# Fitting a nanobody to a ribosomal subunit interface protein

Our target is a ribosomal subunit interface protein from a Candidatus Parcubacteria bacterium, possibly just one domain of it. Our binder is a nanobody, a single antibody domain that reaches its target mainly through three loops: CDR1, CDR2 and CDR3. Residues are numbered straight along each chain shown.

Target sequence: MKIKFEKKYLNINPEQFMQREAGYAHIHSHHTNKYSFVRRMTRDHYPRFHVYVKSNDEMIEIDLHLDQKQTSYEGNHAHNAEYEGEQVEQEVARLKGLLNEIYKRQK

Starting design: QVQLVESGGGLVQVGGSLRLSCVVSGSISNFYWMGWYRQAPGKRREMVADITGDSTTNYAGSVKGRFTISRDNAKKTSYLQMNNVKPEDTGVYYCRLIGNLVYWGQGTQVTVSS

This is the structural model for those sequences.
């Protein structure tokens, strides 16, 4: 599930937002050579929220899914990932709420 | 105290158009996110579209190019323009607002008939 907004109207550092405001840990996959962010739902390693961030000069996109369990292969995320559903929607709402508070402060 | 009231639902023919409205009442302001969700019988509620206070839009793939979300911040109102509707667009449409809390409307029924 995706959260999109313009930097002109909501100027944040998305990496700092995910870590400092949203409580995500920064991780790197050596297999895919990609950086992402995770937040556990419980004390267990799974299930966890998993976020990729894209940004350019104008836009920020936060792309969130839920990892139900560790896959047999790192590249096989689609079989164990949940991109829709109540838990994903609730976390998206939480992130949007945090962004809304930042938006209010910038005005 | 905060209430979201959807309107504009009803029966529409395949390929037709319908415009939904959501009016926010009560003592809330400075909310950045408004959205529309839908639920067909026996299915999960799914995101249809959302819009920021600066009019940045995001659409579900199934409605992209056919539906347009907009908002009027002065009227605290969101609109969903539904064009070229399909049978799979049938369902209850809910307005959602994110402020200090998450608020939902009661829903409005959209039925697409042949």
């Amino acid at each position: 599930m995706k959260i999109k907004f313009e930097k002109k109207y909501l100027n944040i550092n998305p990496e700092q937002f995910m870590q400092r405001e949203a409580g995500y840990a920064h991780i790197h996959s050596h297999h895919t050579n990609k950086y992402s962010f995770v937040r556990r739902m419980t004390r267990d390693h799974y299930p966890r929220f998993h976020v990729y961030v894209k940004s350019n000069d104008e836009m920020i996109e936060i792309d969130l899914h839920l990892d139900q369990k560790q896959t047999s292969y790192e590249g096989n995320h689609a079989h164990n990932a949940e991109y829709e559903g109540e838990q994903v929607e609730q976390e998206v709402a939480r992130l949007k709420g945090l962004l809304n508070e930042i938006y209010k402060r910038q005005k | 105290q905060v209430q979201l009231v959807e309107s504009g639902g009803g029966l529409v023919q395949v390929g037709g158009s319908l415009r939904l409205s959501c009016v926010v009442s009560g003592s809330i302001s400075n909310f950045y996110w408004m959205g529309w969700y839908r639920q067909a019988p026996g299915k999960r509620r799914e995101m249809v579209a959302d819009i920021t206070g600066d009019s940045t839009t995001n659409y579900a793939g199934s409605v992209k190019g056919r539906f347009t979300i907009s908002r009027d911040n002065a009227k605290k109102t969101s609109y969903l323009q539904m064009n070229n509707v399909k049978p799979e667009d049938t369902g209850v449409y809910y307005c959602r607002l994110i402020g200090n809390l998450v608020y939902w409307g009661q829903g409005t029924q959209v039925t697409v008939s042949s």

Everything here is computed, not measured: a model predicts each interface and scores how well it should bind.

Let's look at how the starting design sits. In CDR1, the binder's Trp33 is packed among target Ile3, Phe5, Lys96 and Leu99, and its side chain hydrogen-bonds to the backbone of Lys96. Next to it, Tyr32 rests on target Tyr103. In CDR2, Asp50 forms a salt bridge with target Lys96, and Asn58 reaches the target's first strand at Lys2 and Lys4. Asp54 lies against target Tyr9 but close to Glu6, which carries the same negative charge. In CDR3, Ile98 covers target Ala93 and Lys96, while Arg96 sits near Lys96, positive beside positive.

Each round swaps a few residues in the best design so far. Try to guess each result before you hear it.

## Round 1: F31P/W33Q

Both swaps fall in CDR1. Phe31 only grazes target Asn100. Trp33 is the buried ring we just met, and glutamine replaces it with a smaller, polar chain.

Predicted binding is reduced, so the starting design stays in place. The model can't settle on a pose for the variant, so its new contacts are unknown. A likely reason is that glutamine lacks the broad aromatic surface that suits this largely greasy pocket.

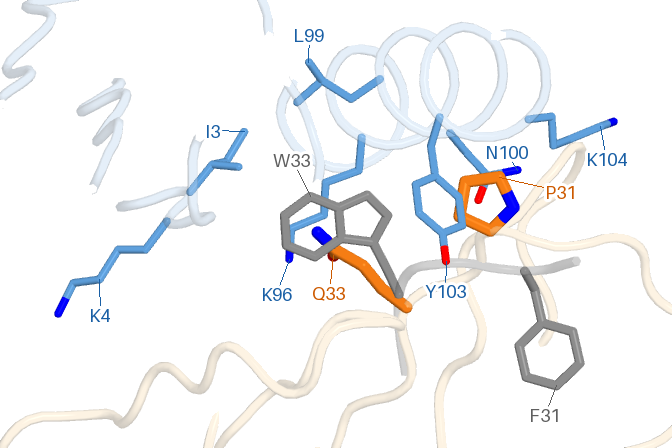
Close-up of W33Q and F31P laid onto the earlier design's pose, with old side chains gray, new ones orange and target residues blue, including Ile3, Lys96, Leu99 and Asn100. Only one of the repeated predictions is pictured each time, with dashes for its possible hydrogen bonds; the text follows the consensus of the predictions, so the two can differ.

## Round 2: N30Y/Y32K/D50S

Here Asn30, which leans on target Lys104, becomes tyrosine. Tyr32, whose ring lies on target Tyr103 and whose backbone hydrogen-bonds to Asn100, becomes lysine. Asp50, the salt-bridge partner of target Lys96, becomes serine.

The triple variant is predicted to bind more weakly, and none of it is kept. Its pose is too uncertain to read contacts from. Serine has no charge to offer Lys96, which probably hurts, though three swaps at once can't be told apart.

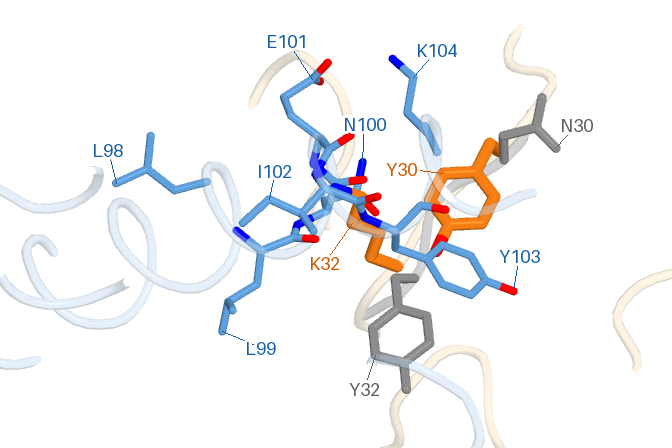
Close-up of Y32K and N30Y laid onto the earlier design's pose, near target Asn100, Tyr103 and Lys104.

## Round 3: D50P/T52G

Two CDR2 positions change. Asp50 again gives up its place opposite target Lys96, this time to proline. Thr52, which lightly touches target Lys4 and Phe5, becomes glycine and loses its side chain.

Again predicted binding is reduced, and the best design so far doesn't change. No reliable placement comes back for either new residue. Proline, like serine, can't supply the negative charge, and that may be the main cost.

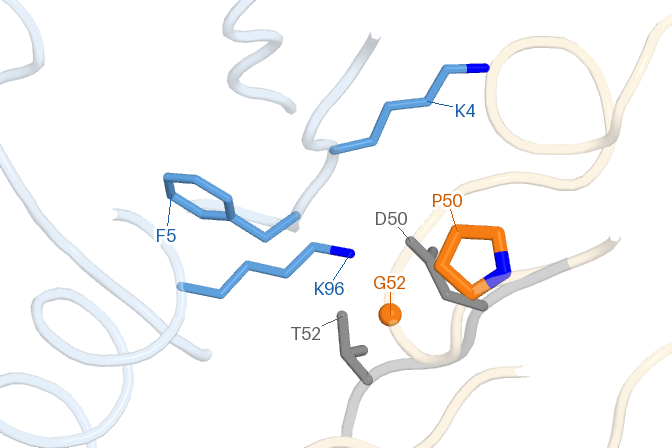
Close-up of T52G and D50P laid onto the earlier design's pose, near target Lys4, Phe5 and Lys96.

## Round 4: N30D/Y32R/N58F

Asn30, on target Lys104, turns acidic. Tyr32, on target Tyr103, turns into arginine. Asn58, whose side chain hydrogen-bonds to the backbone of target Lys2 and also packs against Lys4, turns into phenylalanine.

This one is predicted to bind more weakly as well, so we carry nothing forward. The model isn't sure where the new side chains go. Losing the aromatic ring at 32 is a plausible cause, but the other two swaps could share the blame.

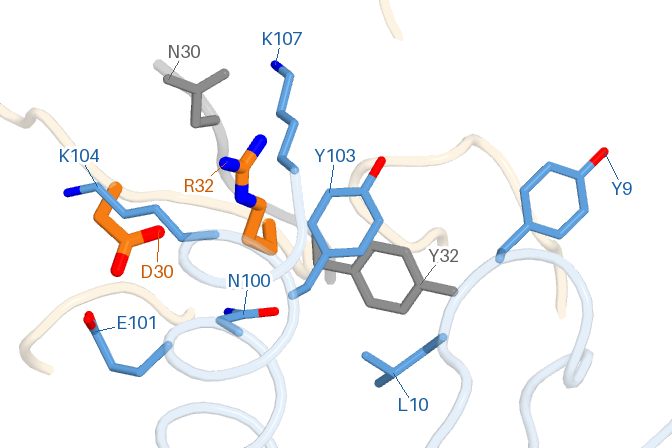
Close-up of Y32R and N30D, near target Asn100, Tyr103, Lys104 and Lys107.

## Round 5: W33Q/N58Q

Glutamine returns at position 33, in the pocket formed by target Ile3, Phe5, Lys96 and Leu99. At 58, asparagine also becomes glutamine, which is one carbon longer but still polar.

Predicted binding is reduced, and the starting design remains our reference. The interface can't be modelled with confidence, so we can't say what either glutamine touches. The lost aromatic surface at 33 is again the likelier explanation, since the change at 58 is mild.

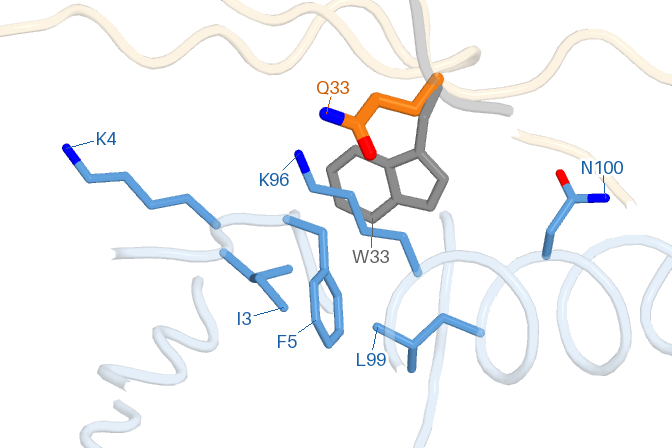
Close-up of W33Q laid onto the earlier design's pose, near target Ile3, Phe5, Lys96 and Leu99.

## Round 6: F31Y/D54S

Phe31, at the edge of target Asn100, gains a hydroxyl group as tyrosine. Asp54 packs on target Tyr9 with Glu6 uncomfortably near, and serine removes its negative charge.

You might expect relief from that, yet the pair is predicted to bind more weakly. Neither swap is kept. The pose is unclear, and the contacts we have don't explain the drop.

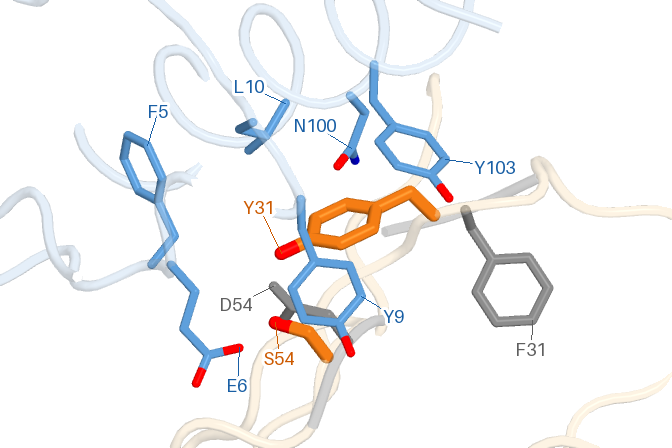
Close-up of D54S and F31Y, near target Glu6, Tyr9, Asn100 and Tyr103.

## Round 7: Y32N/I98A

Tyr32, the ring beside target Tyr103, becomes asparagine. In CDR3, Ile98, which covers target Ala93 and Lys96, is cut down to alanine.

The outcome is reduced predicted binding, and both original residues stay. The new contacts can't be read with any confidence. Both swaps shrink the side chain, so less surface to cover the target is a fair inference.

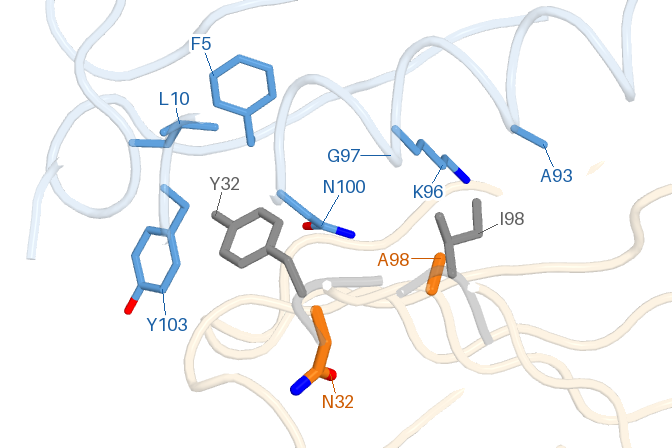
Close-up of Y32N and I98A, near target Ala93, Lys96, Asn100 and Tyr103.

## Round 8: N30D/F31Y/D54P

Asn30, on target Lys104, becomes aspartate. Phe31, barely in contact with Asn100, becomes tyrosine. Asp54, between target Tyr9 and Glu6, becomes proline.

Predicted binding is essentially unchanged, so the best design so far holds its place. This time we can see the contacts. Asp30 forms a salt bridge with target Lys107, Tyr31 packs on Tyr103, and Pro54 stays on Tyr9. Tyr32, however, loses both its backbone hydrogen bond to Asn100 and its packing on Tyr103. Perhaps the gains and losses cancel.

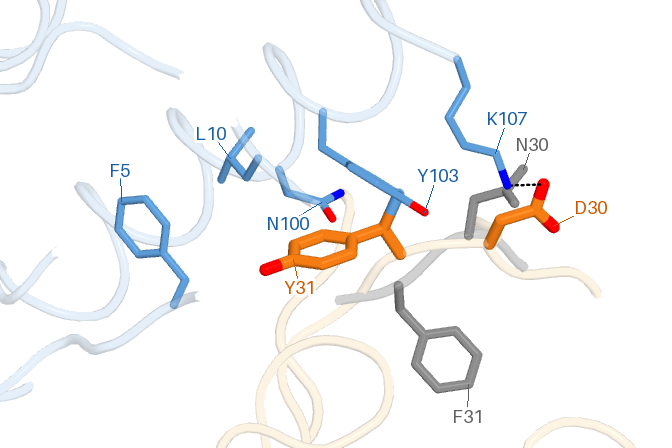
Close-up of F31Y and N30D, with the old binder laid onto the new pose, near target Asn100, Tyr103 and Lys107.

## Round 9: W33F/I98P

Trp33 becomes phenylalanine, a smaller ring with no polar group to hydrogen-bond to the backbone of target Lys96. Ile98, over Ala93 and Lys96, becomes proline.

The model sees no real difference in predicted binding, and the swaps aren't adopted. Phe33 still packs on target Ile3, Lys96 and Leu99, though not on Phe5, and Pro98 keeps both of its neighbors. Tyr32 picks up Phe5 and Tyr9, and Asp54 gains a side-chain hydrogen bond to the backbone of Glu6. Keeping an aromatic ring at 33 probably preserves much of the fit.

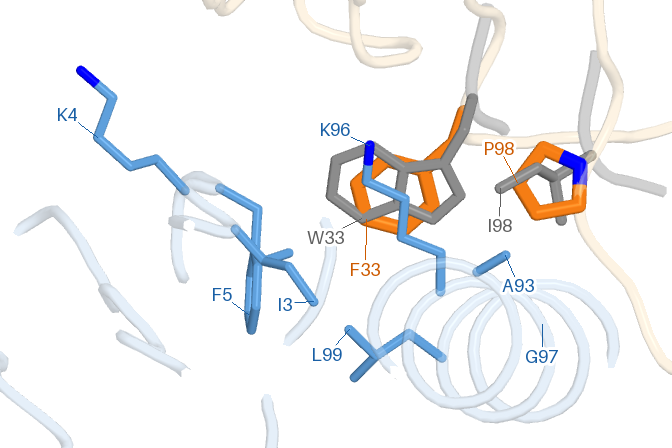
Close-up of W33F and I98P, near target Ile3, Phe5, Ala93, Lys96 and Leu99.

## Round 10: D50N/I98T

Asp50, paired with target Lys96, becomes asparagine, which is almost the same shape but neutral. Ile98, packed on Ala93 and Lys96, becomes the more polar threonine.

Predicted binding is reduced, and we stay with the starting design. No trustworthy pose shows where the new side chains land. The missing charge at 50 may well matter, though the change at 98 is mixed in.

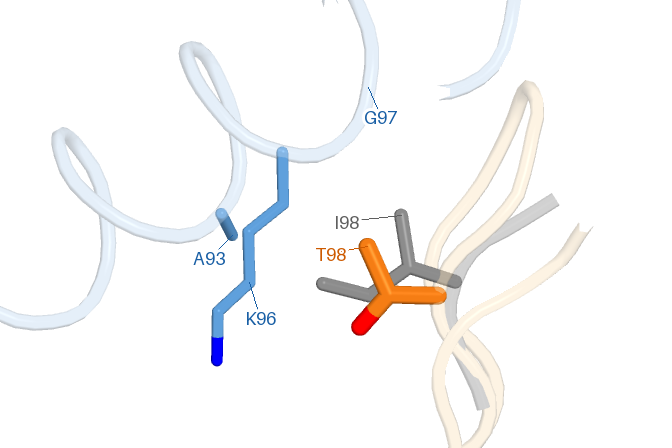
Close-up of I98T laid onto the earlier design's pose, near target Ala93, Lys96 and Gly97.

## Round 11: D54G/N58D/L101D

Asp54, on Tyr9 and near the like-charged Glu6 of the target, becomes glycine. Asn58, which bonds to the backbone of Lys2 and packs on Lys4, becomes aspartate. Leu101, which has no steady contact with the target, also becomes aspartate.

This variant is predicted to bind much more tightly, and all three swaps are carried forward. Asp58 now makes a salt bridge with target Lys4, while Gly54 only skims Glu6 and Tyr9. Asn30 adds packing on Tyr103, Tyr32 reaches Tyr9, and Thr56 hydrogen-bonds to Glu6. Opposite charges meeting at Lys4 offer a natural reason, but no swap was tested alone.

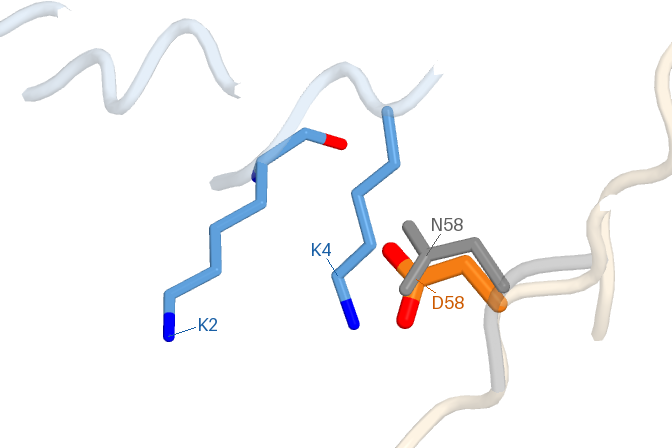
Close-up of N58D, near target Lys2 and Lys4.

## Round 12: T52W/G54A

Thr52, still only brushing target Lys4 and Phe5, becomes the far larger tryptophan. Gly54, lightly against Glu6 and Tyr9, becomes alanine.

The result is a large drop in predicted binding, so both swaps are discarded. Trp52 does pack on target Phe5, Tyr9 and Leu10, and Trp33 and Ile98 gain hydrogen bonds to Asn100. In exchange, Asn30 leaves Tyr103, and Tyr32 loses Tyr9 and its backbone bond to Asn100. The bulk at 52 may disturb CDR1, but these contacts don't fully account for so large a fall.

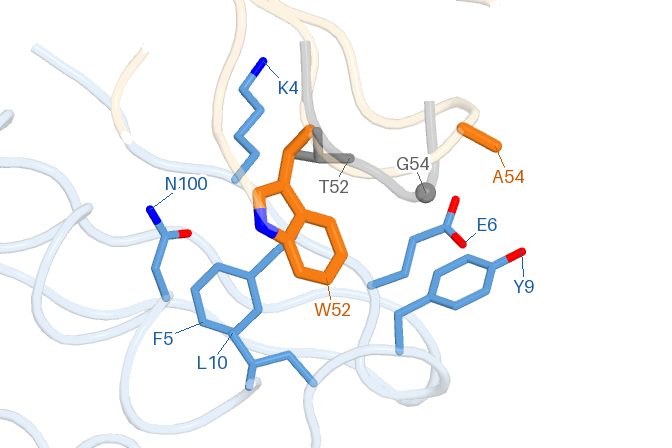
Close-up of T52W and G54A, near target Phe5, Glu6, Tyr9, Leu10 and Asn100.

## Round 13: G54S/I98G

Gly54, beside Glu6 and Tyr9, becomes serine. Ile98, the cover over target Ala93 and Lys96, becomes glycine.

Predicted binding is greatly reduced, and the best design so far is untouched. The variant has no dependable pose. Glycine leaves no side chain to cover the helix at 98, a reasonable suspect, although serine at 54 came along with it.

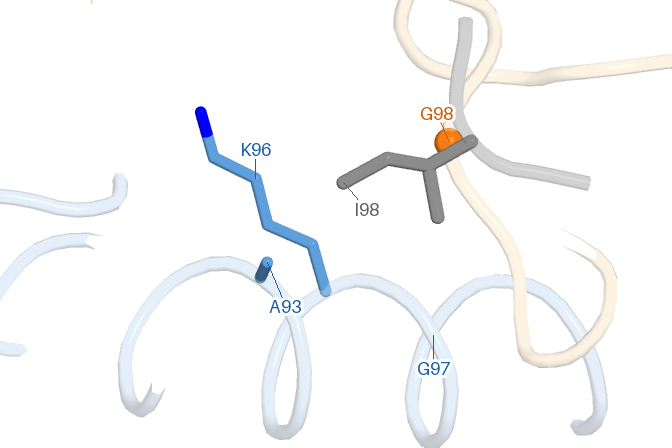
Close-up of I98G, near target Ala93, Lys96 and Gly97.

## Round 14: N30I/I98Q

Asn30, now against target Tyr103 and Lys104, becomes the greasier isoleucine. Ile98 goes the other way, from greasy to polar, as glutamine.

Predicted binding is improved, and both swaps join the best design so far. Ile30 packs on Tyr103, Lys104 and Lys107, and its backbone hydrogen-bonds to Asn100. Gln98 stays on Lys96 while its side chain bonds to the backbone of Ala93. Elsewhere, Trp33 bonds to the backbone of Lys4, Arg44 pairs with Glu89, and the binder's Asn100 bonds to the target's Asn100. Glutamine can hydrogen-bond where isoleucine couldn't, which may be part of the gain.

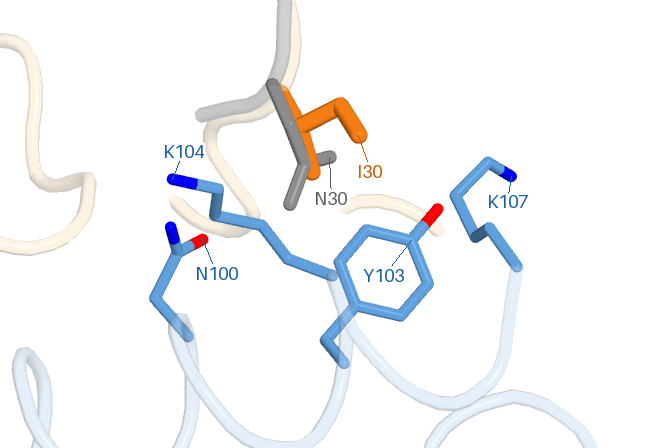
Close-up of N30I, near target Asn100, Tyr103, Lys104 and Lys107.

## Round 15: S55W/N100L

Ser55 in CDR2, just touching target Glu6, becomes tryptophan. The binder's Asn100 in CDR3, which hydrogen-bonds to target Asn100 and Glu101 and packs on Glu101, becomes leucine.

The pair is predicted to bind more weakly, so neither is kept. Trp55 still hardly meets Glu6, for all its size. Leu100 packs on target Asn100, Glu101 and Lys104, and Gln98 adds Ala93, but the salt bridge from Arg44 to Glu89 disappears. These contacts don't single out a cause.

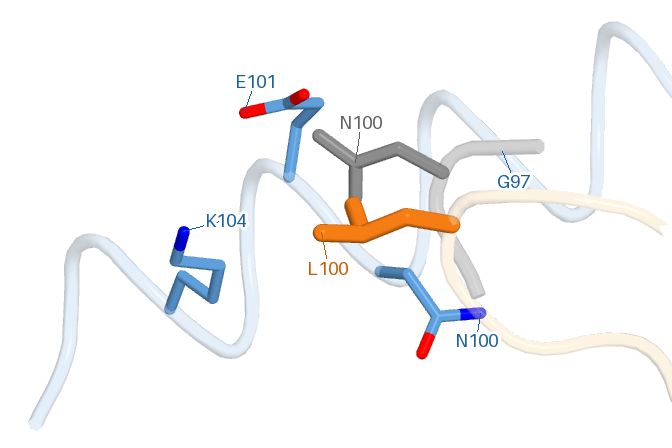
Close-up of N100L, near target Gly97, Asn100, Glu101 and Lys104.

## Round 16: S55G/N100P

The same two positions change again. Ser55, at the fringe of Glu6, becomes glycine, and the binder's Asn100, bonded to target Asn100 and Glu101, becomes proline.

Predicted binding is improved, and both swaps are carried forward. Pro100 packs on target Asn100 and Glu101 without the old side-chain hydrogen bonds. Ile30 moves onto Tyr9, giving up Tyr103, Lys104 and its backbone bond to Asn100, while Phe31 gains Phe5 and Tyr9. That new aromatic packing may more than repay the lost bonds.

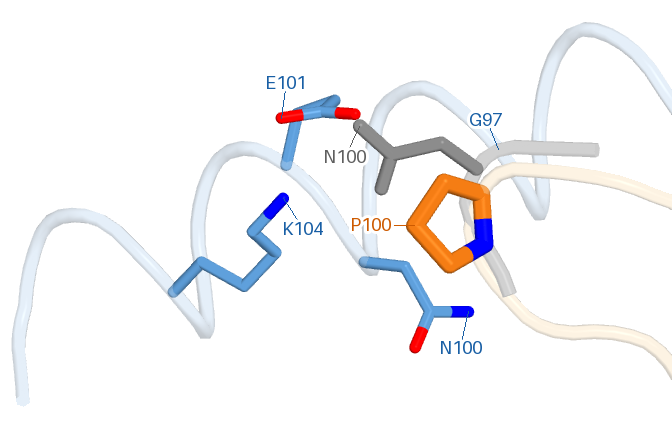
Close-up of N100P, near target Gly97, Asn100, Glu101 and Lys104.

## The final design

The last variant is the best overall, predicted to bind far more tightly than the start. It carries N30I/D54G/S55G/N58D/I98Q/N100P/L101D.

Final design: QVQLVESGGGLVQVGGSLRLSCVVSGSISIFYWMGWYRQAPGKRREMVADITGGGTTDYAGSVKGRFTISRDNAKKTSYLQMNNVKPEDTGVYYCRLQGPDVYWGQGTQVTVSS

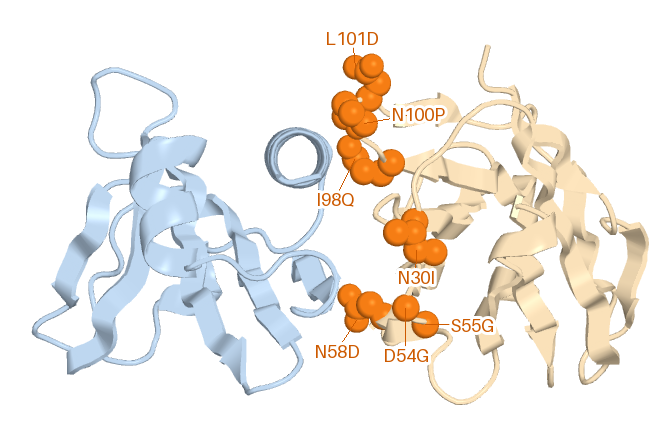
The whole final complex, with the target in pale blue, the binder in pale orange, and side chains that differ from the start as orange spheres.

## What this target wants from a binder

The predictions favor an aromatic core in CDR1. Position 33 wants a large ring among target Ile3, Lys96 and Leu99: phenylalanine held level, while glutamine fell twice. Keep tyrosine at 32, since lysine, arginine and asparagine all came with losses. Phenylalanine suits 31, where it ends up touching Phe5, Tyr9 and Tyr103. Isoleucine is the favored choice at 30.

CDR2 should answer the target's lysines with acid: Asp50 for Lys96 and Asp58 for Lys4. Every neutral replacement at 50 came with reduced predicted binding. Near target Glu6, glycine is favored at 54 and 55. Avoid tryptophan at 52 or 55, and leave Thr52 alone, since glycine there did poorly too.

In CDR3, position 98 wants a side chain that covers Ala93 and Lys96, with glutamine favored and alanine, threonine and glycine best avoided. Proline is preferred to leucine at 100. Asp101 came with a winning set but shows no steady contact, so its role is open.

Nearly all these swaps traveled in company, so treat each lesson as a strong hint, not as proof.